Replacements in a minibinder against a cyanobacterial zinc-dependent peptidase

The target is a zinc-dependent peptidase from Cyanophyceae, possibly just one domain of it.

Target sequence: MQQNSDYLIWAEVMTKEYQRLCNDVQLDRKTVIDSYGATNPAEFFAVATETFFEKPHQLQNQHPALYQLLQRYYQLAPVQWD

Starting binder: MDKKELVREFKRFVREAVEAAEESGSEEDLLEALNEIYEEFKEELSEKSEELADLLTRINPALRFFAKWVFSQ

A model of the two together, with the target as the first chain:
């Protein structure tokens, strides 16, 4: 099903990015996505969304797959707003 | 509706969706809660901004993915 394969693509990006944040936080690295997003998957979703609007250029540069995913599904391009 | 107000309302919506996820015991319960939040926001905001109402309609697939993903982790 096309909707099922779209989910798998979406979920793969989200899972990889969530795991990346958790790892970066454990290693005390600076992160564009707020470390609160490492709390659990639901919080990651919210913090990633907030980062998309608050730091769009940084998110696009450092997390291009995540930025593109959010831009695709929200149909907004905050990098173009400045 | 200007972009600042759009972003503020969308972030409020997303935060309510997260709260629902943390309170729900199943994907089905979460989908029901998300639908209720979606309908409340759409009704509240459709009189103020057709743009925000359209955004809420467009993101419905992502909300369904979110519910499934949260309970698959």
């Amino acid at each position: 099903m096309q909707q099922n394969s779209d989910y798998l693509i979406w979920a793969e990006v989200m899972t990889k990015e969530y795991q990346r944040l958790c790892n970066d936080v454990q290693l005390d690295r600076k992160t564009v996505i707020d470390s609160y997003g490492a709390t659990n998957p639901a919080e990651f979703f919210a913090v990633a969304t907030e980062t998309f609007f608050e730091k769009p250029h940084q998110l696009q540069n450092q997390h291009p797959a995540l930025y593109q995913l959010l831009q695709r599904y929200y149909q907004l391009a905050p990098v173009q707003w400045d | 509706m200007d972009k600042k107000e759009l972003v503020r309302e969308f972030k409020r919506f997303v935060r309510e969706a997260v709260e629902a996820a943390e309170e729900s015991g199943s994907e089905e319960d979460l989908l029901e809660a998300l639908n209720e939040i979606y309908e409340e926001f759409k009704e509240e905001l459709s009189e103020k901004s057709e743009e925000l109402a359209d955004l809420l309609t467009r993101i419905n697939p992502a909300l369904r993915f979110f519910a499934k993903w949260v309970f698959s982790q």

All structures and binding changes here are computed predictions for each variant, and none is measured.

The first mutant carries Val7Tyr, Phe66Met and Trp69Gln, and its predicted binding is weaker than that of the starting binder, which stays the incumbent. Trp69, in binder helix 3, spreads its ring across target Tyr7, Trp10, Ala11, Met14, Thr15, Tyr18 and Pro41 and hydrogen bonds to Tyr7 and Thr15. Glutamine reaches only Pro41. That lost surface probably outweighs the hydrogen bond from the new tyrosine in helix 1 to target Glu54. Met66 keeps the old contacts with target Ala42 and Phe45.

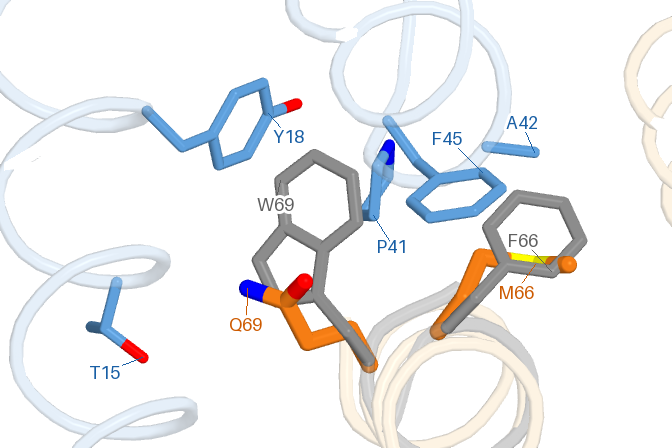
Trp69Gln and Phe66Met near target Thr15, Tyr18, Pro41, Ala42 and Phe45, with the old binder laid onto the new pose, old side chains gray, new ones orange and target residues blue. The close-ups each come from a single predicted structure, whose polar contacts are dashed; some don't hold up in repeat predictions, and the text doesn't count them.

With Phe10His, Lys11Asp and Arg58Ala, predicted affinity decreases. Lys11, in helix 1, forms a salt bridge with target Glu54 and lies against Glu50, whereas aspartate hardly reaches this acidic patch and has the wrong charge for it. In helix 3, Ala58 cannot make the arginine's hydrogen bonds to target Gln75 and the Tyr74 backbone. His10 still meets target Phe53 and Tyr74, though with a more polar ring.

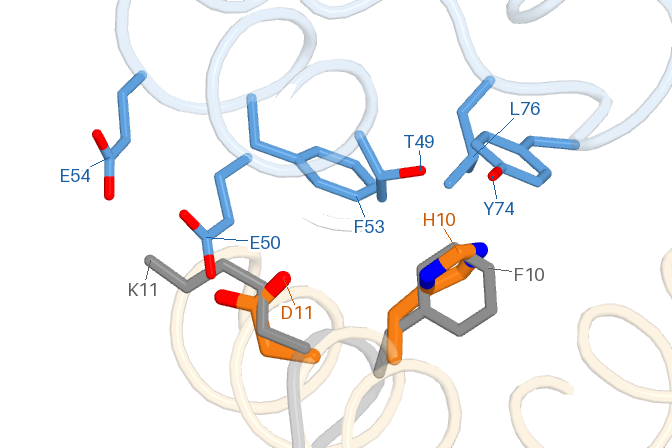
Phe10His and Lys11Asp beside target Glu50, Phe53, Glu54 and Tyr74.

The combination of Leu6Gln, Phe10Ala and Phe65Arg is predicted to be harmful. Without its ring, binder position 10 keeps target Phe53 but loses Tyr74. Arg65, in helix 3, holds on to target Trp10 and Tyr73 but gives up Asp6 and Tyr7, and a charge may sit poorly among those aromatics. Gln6 only grazes target Leu76.

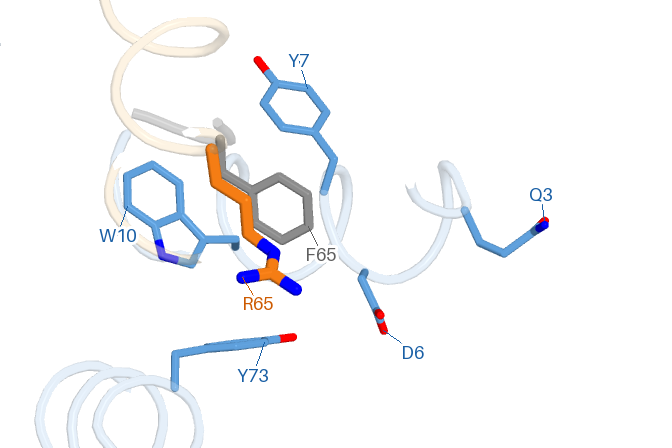
Phe65Arg with target Asp6, Tyr7, Trp10 and Tyr73.

Next come Phe10Trp, Arg15Lys, Leu55Ala and Arg58Lys, and predicted binding is reduced. The tryptophan adds target Leu76, but Ala55 in helix 3 lets go of it. Arg15, in helix 1, bridges target Glu43 and Glu50, while lysine finds no steady partner. Lys58 likewise loses the arginine's hydrogen bonds. Charge alone seems insufficient at these sites, where arginine's reach and broad hydrogen-bonding head may matter.

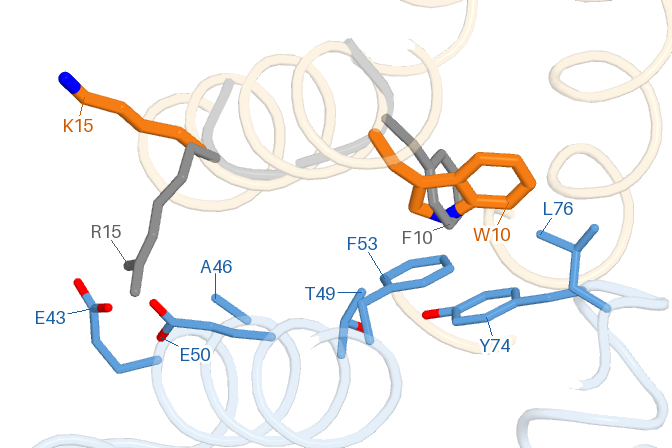
Phe10Trp and Arg15Lys with target Glu43, Glu50, Phe53, Tyr74 and Leu76.

For Arg15Asn, Phe65Tyr and Lys68Gln, the modelled interface deteriorates sharply. Short, neutral Asn15 makes neither salt bridge, which is the most visible loss. Tyr65 keeps the phenylalanine's partners, and Gln68 in helix 3 still rests on target Tyr7, though the removal of its charge could contribute.

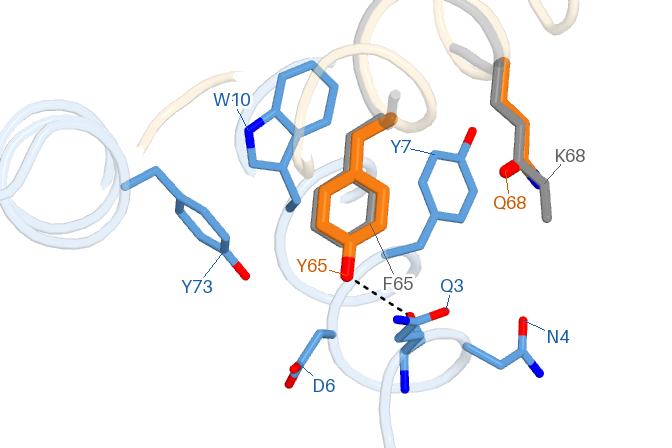
Phe65Tyr and Lys68Gln near target Asp6, Tyr7, Trp10 and Tyr73.

A mutant with Phe10Tyr, Arg15Lys, Val18His and Glu22Asp, all in helix 1, has much weaker predicted binding. Lys15 again misses the target's glutamates. His18 hydrogen bonds to target Glu43 but leaves Ala46, which the compact valine covers, and the shorter Asp22 loses the hydrogen bond to target Asn40. The new tyrosine extends to target Leu76, so the damage more likely lies farther along the helix.

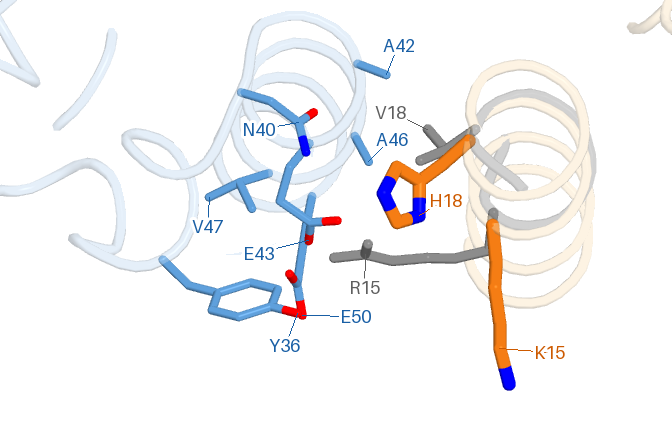
Val18His and Arg15Lys facing target Ala42, Glu43, Ala46 and Glu50.

Predicted affinity decreases steeply with Arg15Lys, Val18Ile, Arg58Pro and Trp69Tyr. Tyr69 covers only target Trp10, Ala11 and Pro41 and lacks the tryptophan's hydrogen bonds, suggesting that a smaller aromatic cannot fill this site. Pro58 loses its hydrogen bonds too and may distort helix 3. Ile18 retains only target Ala46, and the salt bridges from position 15 are gone.

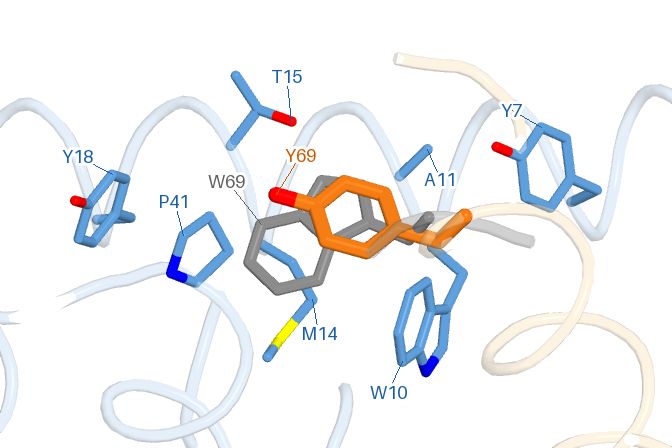
Trp69Tyr against target Tyr7, Trp10, Ala11, Met14, Thr15 and Pro41.

Leu6Val, Val18Tyr, Arg58Ile and Phe66Val together are predicted to be very harmful. The tyrosine at binder position 18 loses target Ala46, perhaps because it is too bulky to sit close to the target helix. Val66 keeps target Phe45 and reaches Trp10 but leaves Ala42. Ile58 touches target Gln75 without hydrogen bonding, and Val6 makes only glancing contact.

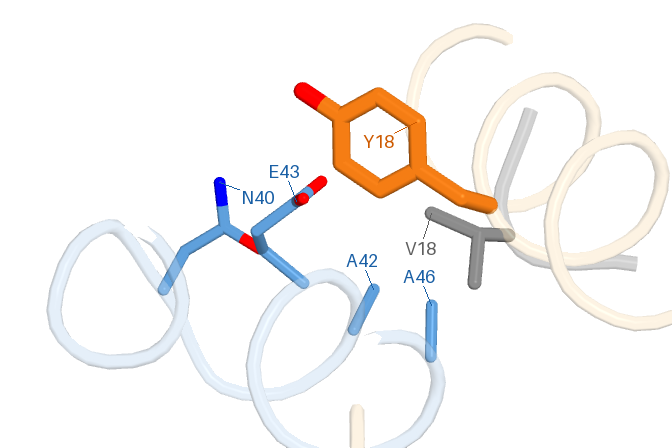
Val18Tyr near target Asn40, Ala42, Glu43 and Ala46.

With Glu23Val, Arg58Asn, Phe65Ala and Lys68Glu, predicted binding is greatly reduced. Ala65 loses target Asp6 and Tyr73, and Glu68 stays on target Tyr7 but brings a negative charge toward the neighborhood of Asp6. Asn58 preserves the hydrogen bond to the target's Tyr74 backbone, though not the one to Gln75. Position 23 is off the interface. No single lost contact explains so large a drop.

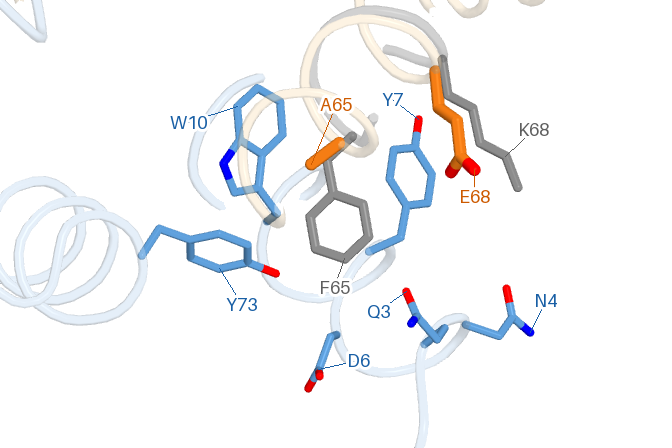
Phe65Ala and Lys68Glu with target Asn4, Asp6, Tyr7, Trp10 and Tyr73.

Another mutant pairs Phe65Ala and Lys68Glu with Lys3His and Ile59Val, and the modelled interface deteriorates. His3, early in helix 1, still meets target Trp81, and Val59 in helix 3 still meets target Tyr74. Ala65 now touches only target Trp10. Since the replacements at 65 and 68 again arrive together, their effects cannot be separated.

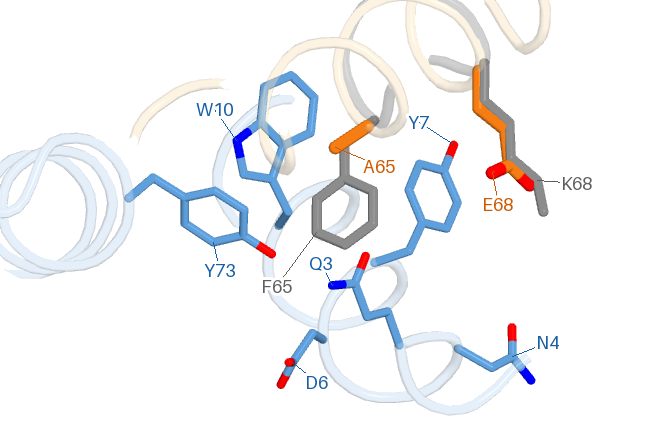
Phe65Ala and Lys68Glu beside target Asp6, Tyr7, Trp10 and Tyr73.

Phe10Leu, Ala62Leu and Phe66Arg give far weaker predicted binding. Both leucines keep their predecessors' partners, target Phe53 and Tyr74 for position 10 and Tyr73 for position 62 in helix 3. Arg66 loses target Ala42 and puts a charge against Phe45, a plausible cost on a nonpolar surface. Binder Val14 also slips off Phe45.

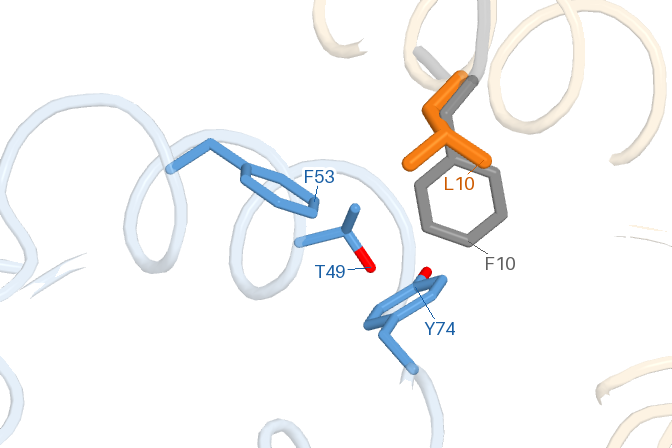
Phe10Leu with target Thr49, Phe53 and Tyr74.

The set of Phe10Trp, Ala62Leu, Phe65Met and Lys68Glu is predicted to be harmful. The replaced positions keep all their partners, and Leu62 even adds target Tyr74, so their contacts do not explain the result. Binder Arg15 and Val18 do come away from target Ala46, and the charge reversal at 68 is again a suspect.

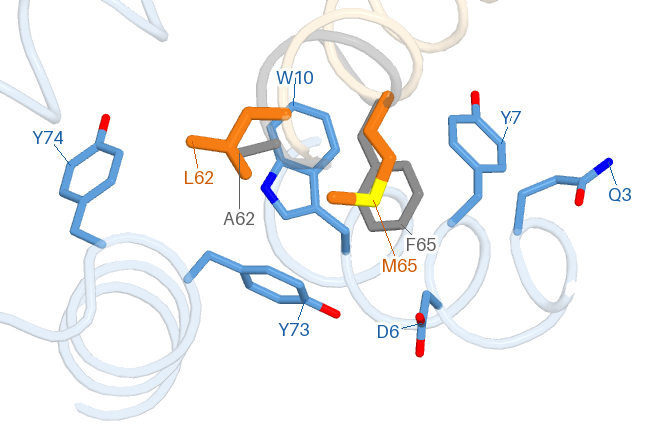
Phe65Met and Ala62Leu near target Tyr7, Trp10, Tyr73 and Tyr74.

Predicted affinity decreases for Leu55Glu, Phe65Val, Phe66Thr and Lys68Arg. Glu55 barely reaches target Leu76, a nonpolar partner better suited to leucine. Val65 loses target Asp6 and Tyr73, while Thr66 gives up target Ala42 and gains a hydrogen bond to Tyr73. Arg68 stays on target Tyr7. Thinner hydrophobic cover along helix 3 may be the cause.

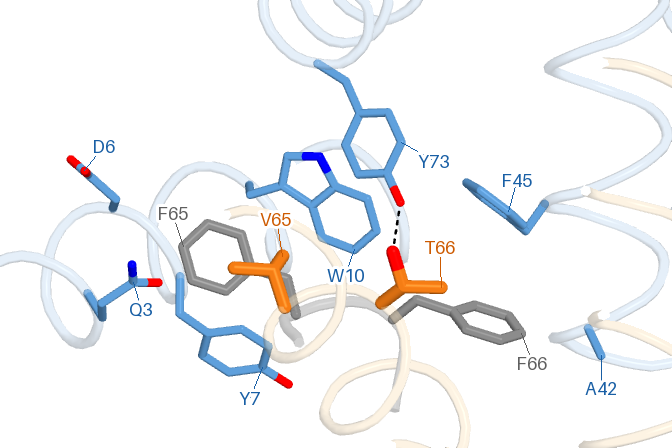
Phe65Val and Phe66Thr with target Tyr7, Trp10, Ala42, Phe45 and Tyr73.

With Lys3His, Val7Ala, Phe10Tyr and Lys68Arg, predicted binding is improved, and this mutant becomes the incumbent. Binder Tyr10 keeps target Phe53 and Tyr74 and adds Leu76. Ala7 stays on Phe53 but releases target Trp81, while binder Leu6 settles onto both Leu76 and Trp81. His3 and Arg68 keep their partners. The smaller side chain at 7 may let this end of helix 1 nestle closer, but no replacement is isolated, and the other three have each appeared in a losing mutant.

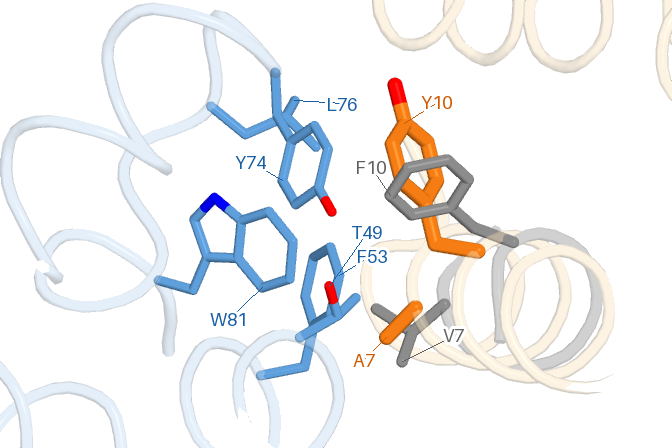
Phe10Tyr and Val7Ala against target Phe53, Tyr74, Leu76 and Trp81.

On the new incumbent, His3Phe, Ile59Val, Pro61Met and Phe65Tyr make predicted binding weaker. Phe3, Val59 and Tyr65 keep the same partners, and Met61 in helix 3 gains target Tyr73. Binder Arg58 shifts, losing its packing on target Tyr74 and its hydrogen bond to the Gln75 backbone while forming another to that residue. These small changes offer no clear explanation.

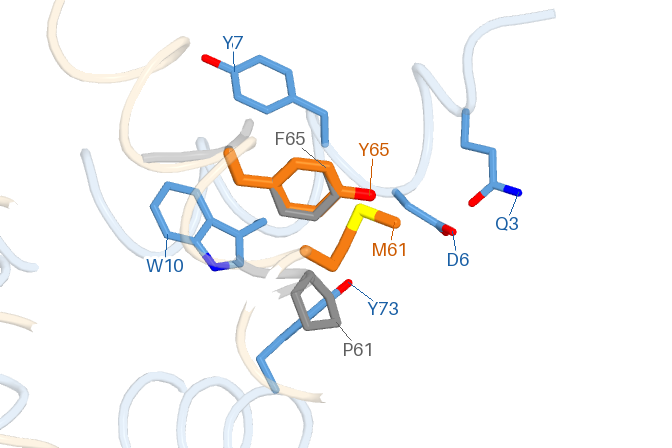
Phe65Tyr and Pro61Met near target Asp6, Tyr7, Trp10 and Tyr73.

For Arg58Glu, Ile59Val and Phe66Tyr, the modelled interface deteriorates. The incumbent's Arg58 lies along target Tyr74 and Gln75 and hydrogen bonds to the Gln75 backbone. Glutamate cannot donate such a bond and scarcely touches the site. Val59 moves from target Tyr74 to Tyr73, and Tyr66 keeps target Ala42 and Phase45's ring as partners, so position 58 looks the likeliest cause.

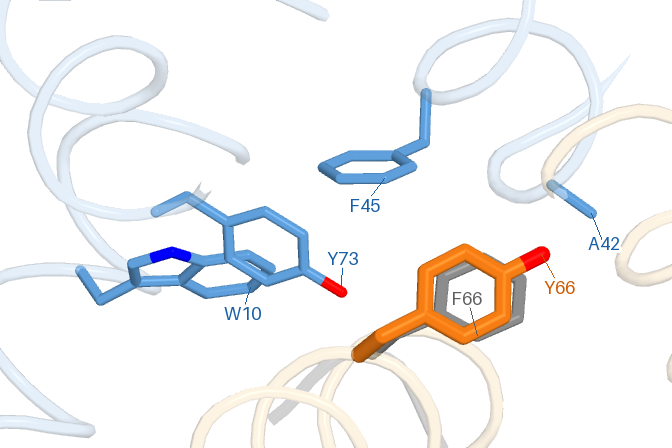
Phe66Tyr with target Trp10, Ala42, Phe45 and Tyr73.

Predicted binding is reduced by Leu6Ala, Arg15Phe, Arg58Glu and Arg64His. Ala6 is too short to cover target Leu76 and Trp81, Phe15 forfeits both salt bridges, and Glu58 again lacks the backbone hydrogen bond. Position 64 has little contact either way. A new hydrogen bond from binder Tyr10 to the target's Tyr74 backbone apparently cannot compensate.

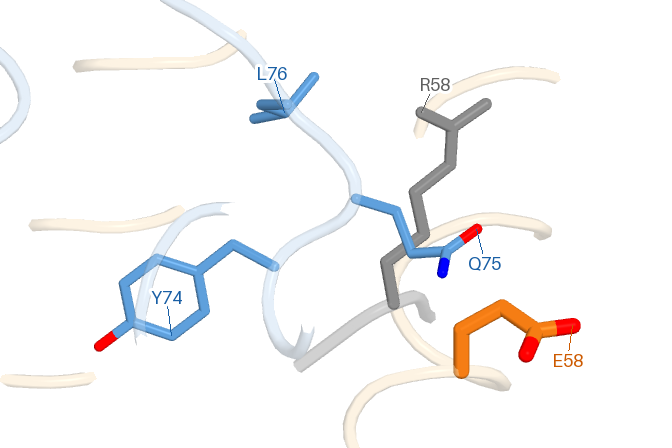
Arg58Glu beside target Tyr74, Gln75 and Leu76.

With Ala21Tyr, Leu34Ile and Phe65Ala, predicted affinity increases, and the mutant takes over as the incumbent. Tyr21, in helix 1, rests on target Ala42, which alanine barely reaches. Ile34 in helix 2 is off the interface. Ala65 gives up target Asp6 and Tyr7 but keeps Trp10 and Tyr73, and binder Pro61 and Ala62 close in on Tyr73. A ring at 65 thus seems dispensable here. The earlier Ala65 mutants both carry Glu68 and lose Tyr73, which may explain the difference, although the gain could equally come from Tyr21.

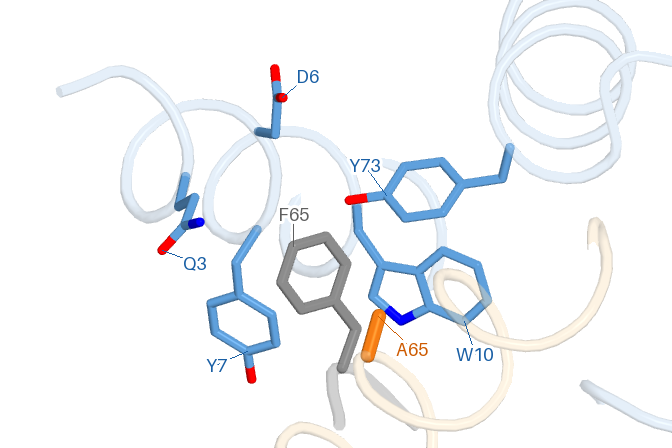
Phe65Ala with target Asp6, Tyr7, Trp10 and Tyr73.

This mutant is the best design overall, with a confidently modelled interface and stronger predicted binding than the start. It carries Lys3His, Val7Ala, Phe10Tyr, Ala21Tyr, Leu34Ile, Phe65Ala and Lys68Arg.

Final binder: MDHKELAREYKRFVREAVEAYEESGSEEDLLEAINEIYEEFKEELSEKSEELADLLTRINPALRAFARWVFSQ

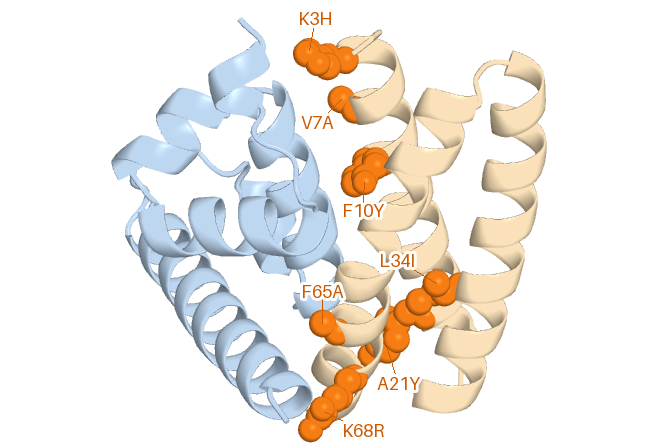
The final complex, with the target pale blue, the binder pale orange and side chains that differ from the start as orange spheres.

The predictions favor a binder that covers this target's aromatic surface with two helices and supplies positive charge beside its glutamates, though every replacement is judged in company with others. In helix 1, that means Leu6, a small residue at 7 and Tyr10 over target Phe53, Tyr74, Leu76 and Trp81. It also means compact valines at 14 and 18 along the target stretch from Ala42 to Thr49, with room for Tyr21 on Ala42. Binder Lys11 pairs with target Glu54, and Arg15 with Glu43 and Glu50.

In helix 3, the predictions favor Arg58 as a hydrogen bond donor near target Gln75, Ile59 on Tyr74, Phe66 on Ala42 and Phe45, and Trp69 spanning the patch around target Trp10, Met14 and Pro41. Alanine can suffice at 65, and Arg68 lies on target Tyr7 and hydrogen bonds to Asn4. They weigh against acidic residues at 11, 58 or 68, lysine in place of arginine at 15 or 58, larger side chains at 18, polar ones at 66 and anything smaller than tryptophan at 69.